The starting design is a nanobody modelled against a phage tail assembly chaperone protein (E, or 41 or 14) from Pseudomonadota.

Target: MADEAETTSNPKIRTVPLDTPIIRGETKIESIQLRKPGGGELRGISLVQLGQLQADALHTLIPRISIPPLTKPEAMALEADDLLACGIEIGDFLLQNRRRTAAPEQ

Starting nanobody: QVQLQESGGGLVQAGDSLRLSCAASGRTDGIRAMGWFRQAPGKEREFVAASSLIAMYADSVKGRFTISRNNAKNTVYLQMNSLKPEDTAVYYCVASENGSAALRRRESEFDYWGQGTQVTVSS

A model of the two together, with the target as the first chain:
């Protein structure tokens, strides 16, 4: 009873279904997963631009953290709605400590 | 499992304001988006507003309604100003574990639904 698994909602991975699948020859990628980026994966990316969901920042980051790994051309070809959906999930990674353990809430 | 409890509905006159509240309880640390749909009698359910990293509004309420959140309380609010008779509907609180649900604005993006609160705007 008290052992229910209600704590499973904090993955370091977010799944983004794609409304426009990525085509690789005969294969369709209909969703991707995005990992929480490590600091090294943010190298060369303006955190301000990333927090503003700027397309250049997203196009640079997504290939580094997507599963399966997208190429830069594939990331740049994402339709606007799918790109922004990725951006929102990335933004949630950048702000997730505010929701549970950010220092001001401790 | 997440439970959503709406409050703040009622009967008002055209031009009045009303503020809806919705509190989430249960397993809430995974909630990334919260928002509102509404259904007028005999009509399809329609998106009203949702908040995540971004806030999105239906065109029919833009400029009149404002969505806000208190993340520490897992509560979303809908401030409804300049109400019109066409705003009469049952308003449903919704939530999703994906922040992008606010962008996509489809019923299928929201897995958690409240029971609804009636808003009636008379002439």
């Amino acid at each position: 009873m008290a052992d229910e698994a209600e704590t499973t909602s904090n993955p370091k991975i977010r799944t983004v279904p794609l409304d426009t699948p990525i085509i690789r020859g005969e294969t369709k990628i209909e969703s991707i997963q995005l990992r929480k980026p490590g600091g090294g994966e943010l190298r060369g990316i303006s955190l301000v631009q990333l927090g503003q969901l700027q397309a250049d920042a997203l196009h640079t980051l997504i290939p580094r953290i997507s599963i399966p790994p997208l190429t830069k051309p594939e990331a740049m070809a994402l339709e606007a709605d799918d790109l922004l959906a990725c951006g929102i999930e990335i933004g949630d990674f950048l702000l997730q400590n505010r929701r549970r353990t950010a220092a001001p809430e401790q | 499992q997440v439970q959503l409890q709406e409050s703040g509905g009622g009967l008002v006159q055209a031009g009045d304001s009303l503020r809806l509240s919705c509190a989430a309880s249960g397993r809430t640390d995974g909630i990334r988006a919260m928002g509102w749909f509404r259904q007028a009698p005999g009509k399809e359910r329609e998106f009203v507003a949702a908040s995540s990293l971004i806030a999105m509004y239906a065109d029919s309420v833009k400029g009149r309604f404002t969505i806000s959140r208190n993340n520490a309380k897992n509560t979303v609010y809908l401030q409804m100003n300049s109400l019109k008779p066409e705003d009469t509907a049952v308003y449903y609180c919704v939530a999703s574990e994906n922040g992008s649900a606010a962008l996509r604005r489809r019923e299928s993006e929201f897995d958690y639904w409240g029971q609804g609160t009636q808003v009636t705007v008379s002439s």

Residues are numbered sequentially along each chain, not by an antibody scheme. Nothing here is measured: structures and outcomes alike are computed.

The nanobody's CDR3 lies along a target helix. Gly99 and Ser100 hydrogen-bond to target Glu89, while Leu103 rests against target Leu84, Ala85 and Ile88. Further along, Arg104 forms salt bridges with target Asp19 and Asp82, and Arg106 with Asp19. From CDR2, Leu53 and Ile54 also meet target Ile88, and from CDR1, Arg32 lies against target Arg14 and Asp92. Each variant is made from the best design so far, called the template, and compared with it. All edits are to the nanobody.

What does S100H do in CDR3?

Prediction: The variant ranks higher and becomes the template. Like serine, histidine touches target Ala85 and hydrogen-bonds to Glu89, with the backbone bond retained. The ring may fill the space better, though the unchanged contacts do not explain the gain.

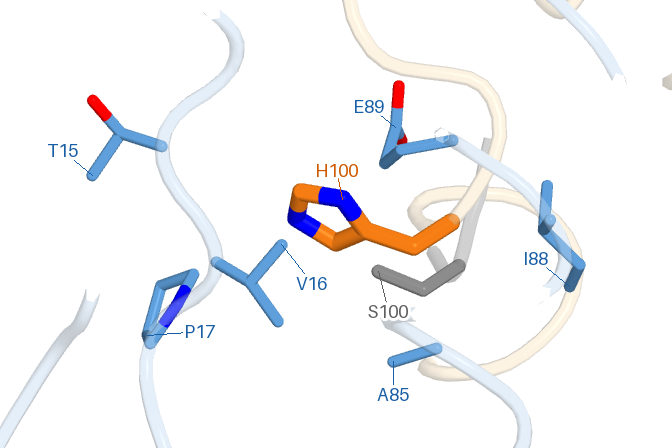
S100H beside target Ala85, Ile88 and Glu89, with the old side chain gray, the new one orange and target residues blue. Here and below, any dashes link polar atoms that lie close in one sampled model; the discussion ignores those that don't recur across predictions.

How does T28Q/S51E/L53G/G99M fare, with edits in all three loops?

Prediction: It is far less likely to bind, by the model, which cannot place it reliably. Glycine removes the leucine side chain that met target Ile88 and Gly91, and methionine adds bulk where Gly99 bonds to target Glu89. Thr28 and Ser51 had no regular target partners. No single edit can be blamed.

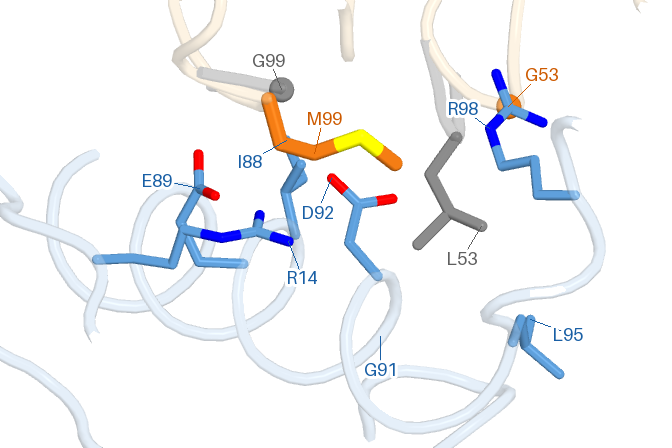
L53G and G99M laid onto the template's pose, near target Ile88, Glu89 and Gly91.

What about S52Q in CDR2?

Prediction: This edit is predicted to weaken binding greatly, and no dependable complex emerges. Ser52 only grazes target Ile88, so its importance may lie in being small enough to fit the loop.

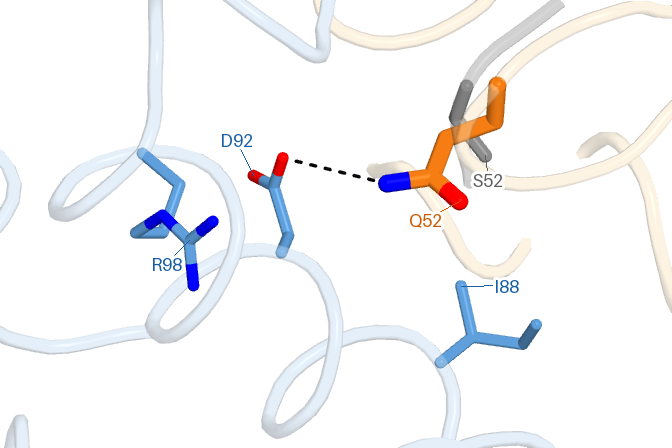
S52Q with target Ile88, Asp92 and Arg98.

And S52Y, an aromatic ring at the same position?

Prediction: The variant ranks far lower, its placement uncertain. A ring could in principle cover target Ile88, but the similar results for glutamine and tyrosine suggest a shortage of room.

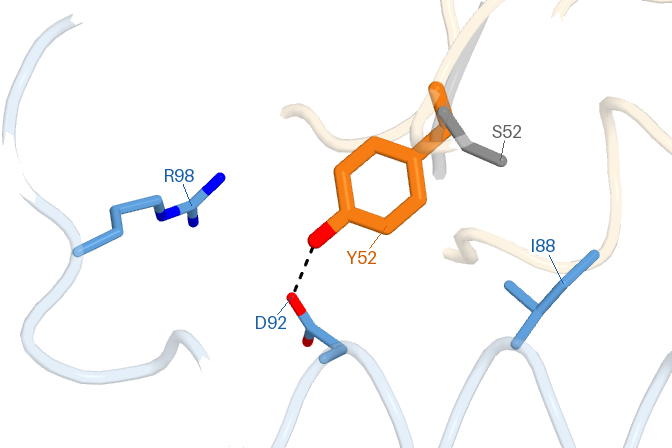
S52Y with target Ile88, Asp92 and Arg98.

What follows from G30A/I31V/I54Q/N98D?

Prediction: Binding is predicted to weaken sharply, with no trustworthy pose. Gly30 had no lasting contact, Ile31 skimmed target Arg99, and Asn98 skimmed target Thr15 and Glu89. Making position 54 polar may spoil its fit against target Ile88, and Asp98 may repel Glu89, but these effects cannot be separated.

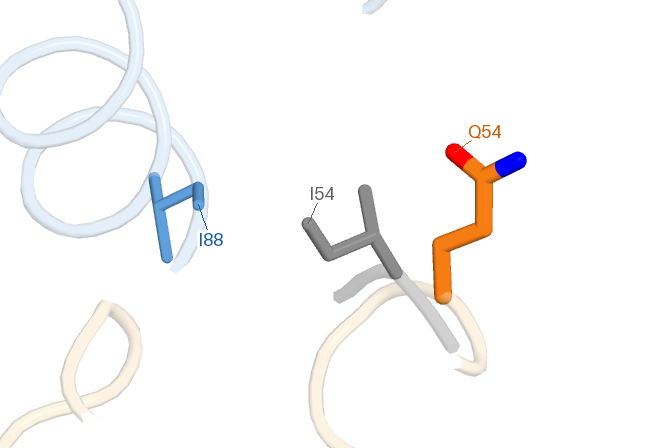
I54Q laid onto the template's pose beside target Ile88.

Where does R32Q/S52D/N98W/L103I rank?

Prediction: Far lower, and the model settles on no clear arrangement. The variant gives up the arginine beside target Asp92, reshapes the leucine against target Leu84, Ala85 and Ile88, and adds a bulky ring at 98. It also replaces Ser52, which alone could account for the result.

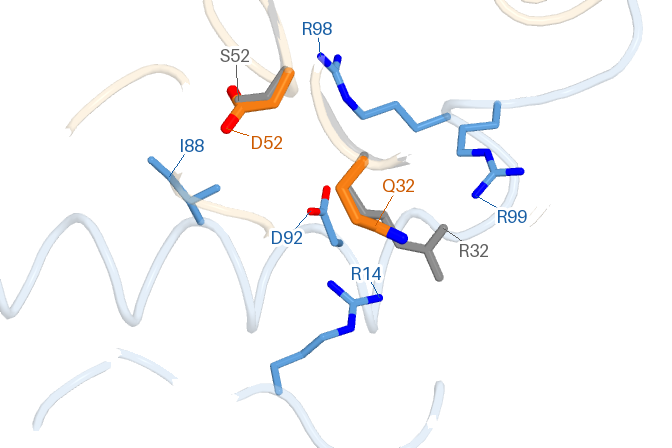
R32Q and S52D laid onto the template's pose, near target Arg14, Ile88 and Asp92.

What happens with R106F in CDR3?

Prediction: The model makes binding much less likely and leaves the pose unresolved. Arg106 formed a salt bridge with target Asp19. Phenylalanine cannot pair with a carboxylate, so that bridge appears to be an important anchor.

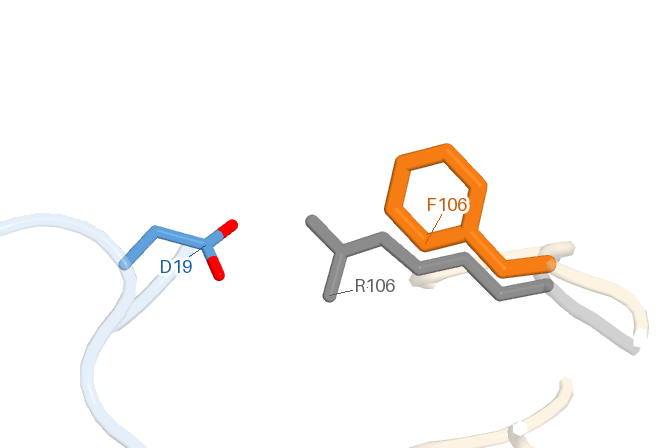
R106F beside target Asp19.

How does the interface respond to G99R?

Prediction: The variant ranks far below the template and cannot be docked with confidence. Arginine might seem suited to target Glu89 and Asp92. However, Gly99 bonds to Glu89 through its backbone, a close approach that probably leaves no room for a long side chain.

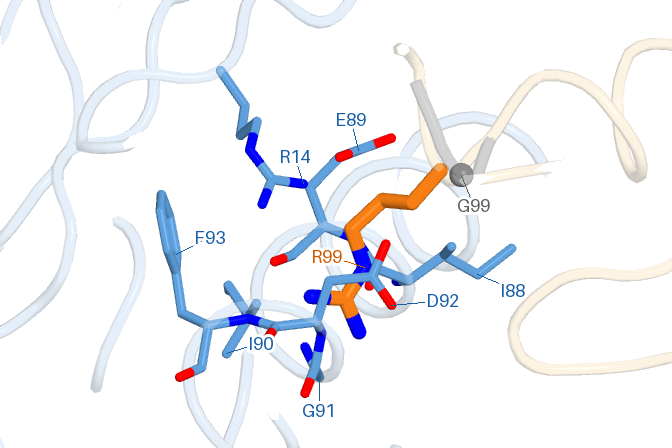
G99R laid onto the template's pose, near target Arg14, Glu89 and Asp92.

What is the effect of R27Y/I31E/S51M/E97Q?

Prediction: It ranks about level, and the template stays. Positions 27 and 51 have no persistent contacts before or after. Position 31 trades a light touch on target Arg99 for one on Arg98, and position 97 trades a hydrogen bond to target Ser9 for a brush with Arg14. The pose shifts, parting nanobody Leu53 from target Leu53 and nanobody Arg104 from target Asp81, a salt bridge present in this template. Those contacts appear dispensable, or their loss is offset.

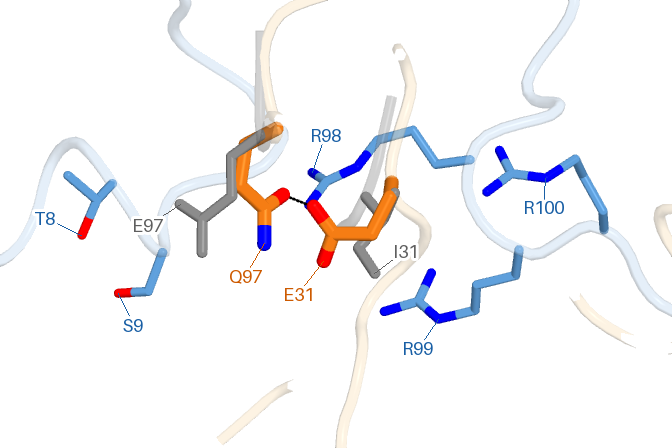
I31E and E97Q near target Ser9, Arg98 and Arg99.

What does R32L change in CDR1?

Prediction: It is predicted to weaken binding and is not kept. Leucine removes a positive charge near target Arg14 and Arg99 and still touches Asp92, but contact with Arg14 goes, as does the bridge from nanobody Arg104 to target Asp81. Arginine's reach and its attraction to Asp92 may outweigh the nearby repulsion.

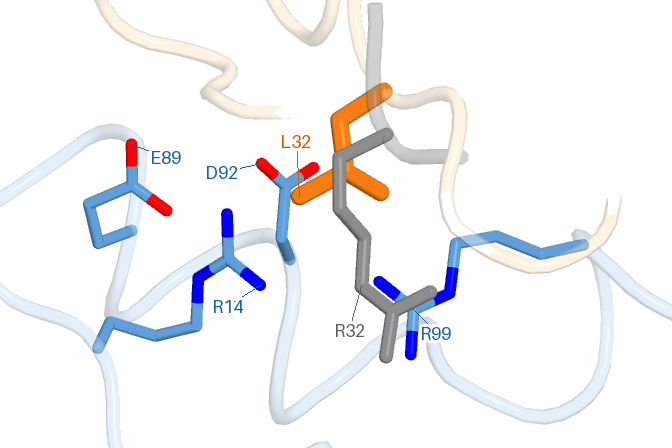
R32L among target Arg14, Asp92 and Arg99.

What about the opposite charge at position 99, G99E?

Prediction: This variant is much less likely to bind, by the model, and has no reliable pose. Glutamate may be repelled by target Glu89 and Asp92, but since arginine fares as poorly, crowding of the backbone bond to Glu89 is the simpler explanation.

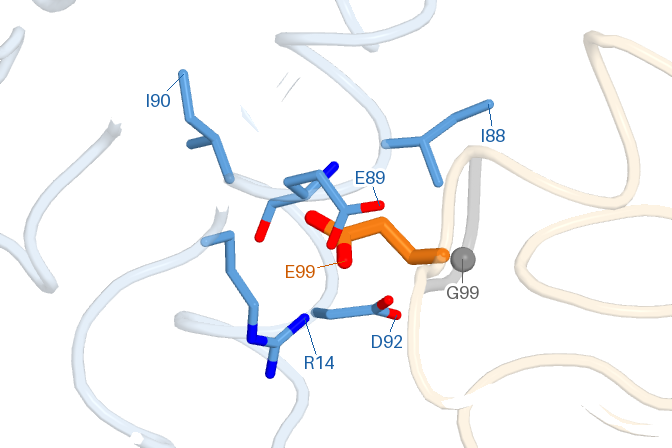
G99E laid onto the template's pose, near target Glu89 and Asp92.

What comes of H100V?

Prediction: The ranking drops steeply, and the binding mode becomes uncertain. Serine and histidine both offer target Glu89 a side-chain hydrogen bond, which valine cannot. Its branching next to the backbone may also fit poorly against target Ala85.

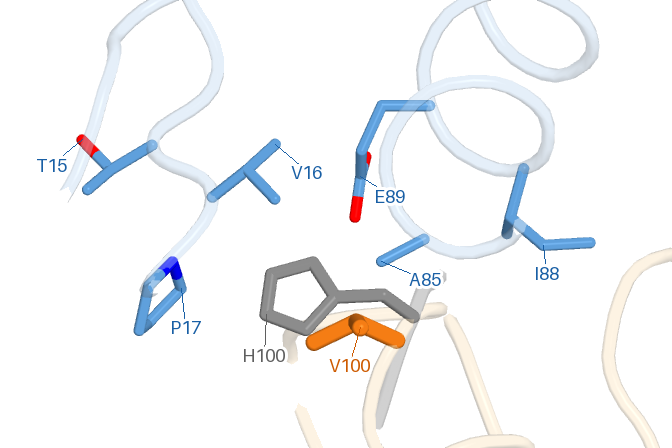
H100V near target Ala85, Ile88 and Glu89.

How does a single methyl group, G99A, affect things?

Prediction: It is predicted to strengthen binding, and the template now carries His100 and Ala99. Alanine keeps the backbone bond to target Glu89 and adds contact with Asp92, apparently filling a space too small for arginine or glutamate. Nanobody Arg104 loses its bridge to target Asp81 here too, so that bridge seems inessential.

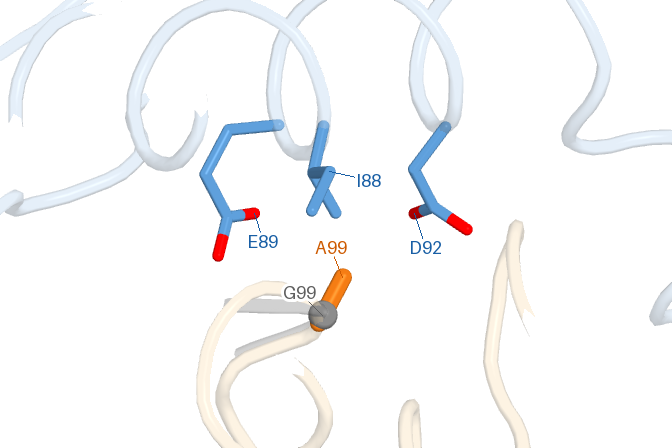
G99A beside target Ile88, Glu89 and Asp92.

What does A102P do within CDR3?

Prediction: The variant is more likely to bind, by the model, and becomes the template. Neither alanine nor proline stays in touch with the target, but nanobody His100 gains contact with target Ile88. Proline restricts the backbone and may hold the loop in a shape that suits the helix.

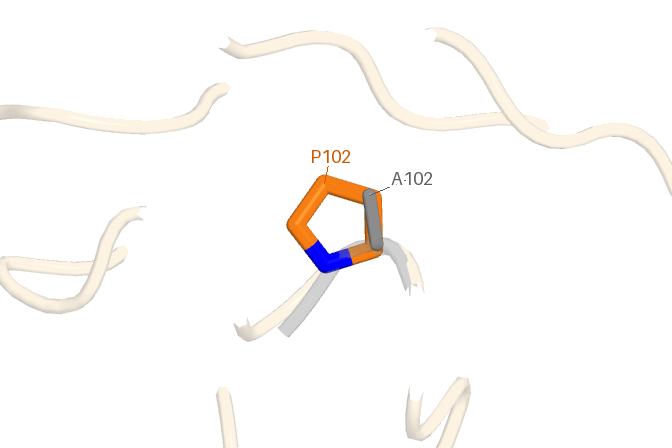
A102P, with no target residue close enough to be drawn.

How does L53Q/N98Y/R104W/R106Y compare?

Prediction: It ranks far lower, without a credible pose. Aromatic rings replace Arg104, which bonded to the backbone of target Pro17 and paired with Asp19 and Asp82, and Arg106, which paired with Asp19. Losing those charges is a plausible cause, given R106F. Polar Gln53 near target Ile88 and bulky Tyr98 may contribute too.

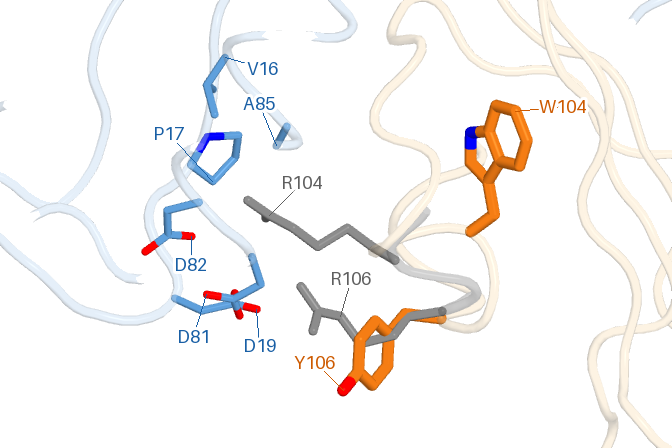
R104W and R106Y laid onto the template's pose, near target Pro17, Asp19 and Asp82.

What happens with E97L near the start of CDR3?

Prediction: Binding is predicted to be about unchanged, so the edit is not adopted. In this template Glu97 has no consistent target partner, and leucine only brushes target Thr8. The charge seems to matter little here.

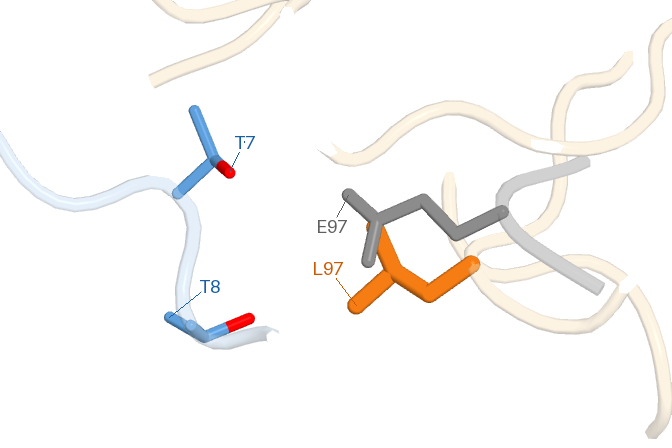
E97L near target Thr7 and Thr8.

And if that edit comes with others, as A55T/E97L/N98T/R105Q?

Prediction: The variant ranks higher, and all four edits are kept. Leu97 now rests against target Ser9, while Thr98 grazes target Thr15 and Glu89 as asparagine did. Positions 55 and 105 lack stable target contacts before and after. Since E97L alone made little difference, the gain presumably involves the other edits, but none can be singled out.

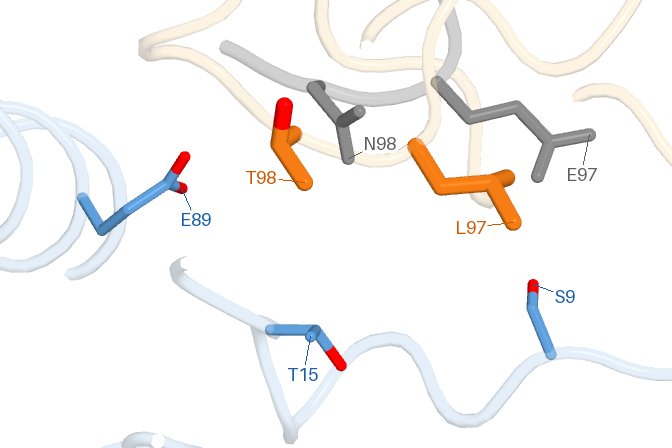
N98T and E97L near target Ser9, Thr15 and Glu89.

This variant, A55T/E97L/N98T/G99A/S100H/A102P/R105Q relative to the start, is the best overall. It ranks far above the starting design, and its interface is predicted with confidence.

Final nanobody: QVQLQESGGGLVQAGDSLRLSCAASGRTDGIRAMGWFRQAPGKEREFVAASSLITMYADSVKGRFTISRNNAKNTVYLQMNSLKPEDTAVYYCVASLTAHAPLRQRESEFDYWGQGTQVTVSS

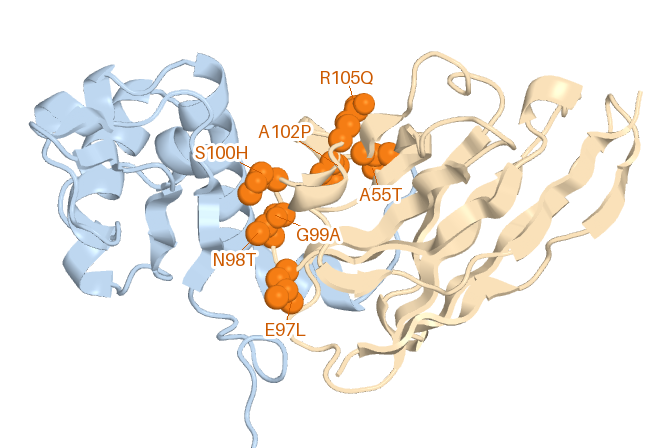
The final complex, with the target pale blue, the nanobody pale orange and side chains that differ from the start as orange spheres.

So what does this target want from a binder? The predictions favor a CDR3 fitted closely to the target helix around Glu89. Nanobody position 99 suits alanine, small enough to preserve the backbone bond while reaching target Asp92. Position 100 suits histidine, which hydrogen-bonds to target Glu89 and, in the final model, also meets Val16, Ala85 and Ile88. Proline at 102 seems to support this arrangement. Leu103 covers the nonpolar patch of target Leu84, Ala85 and Ile88, and nanobody Leu53 meets target Gly91, though neither is tested alone.

Around that core, the predictions favor arginines facing the target's acids: in the final model Arg32 pairs with Asp92, despite nearby target arginines, Arg104 with Asp82, and Arg106 with Asp19. They argue against long side chains at 99, valine at 100, larger residues in place of Ser52, and trading those nanobody arginines for hydrophobic residues.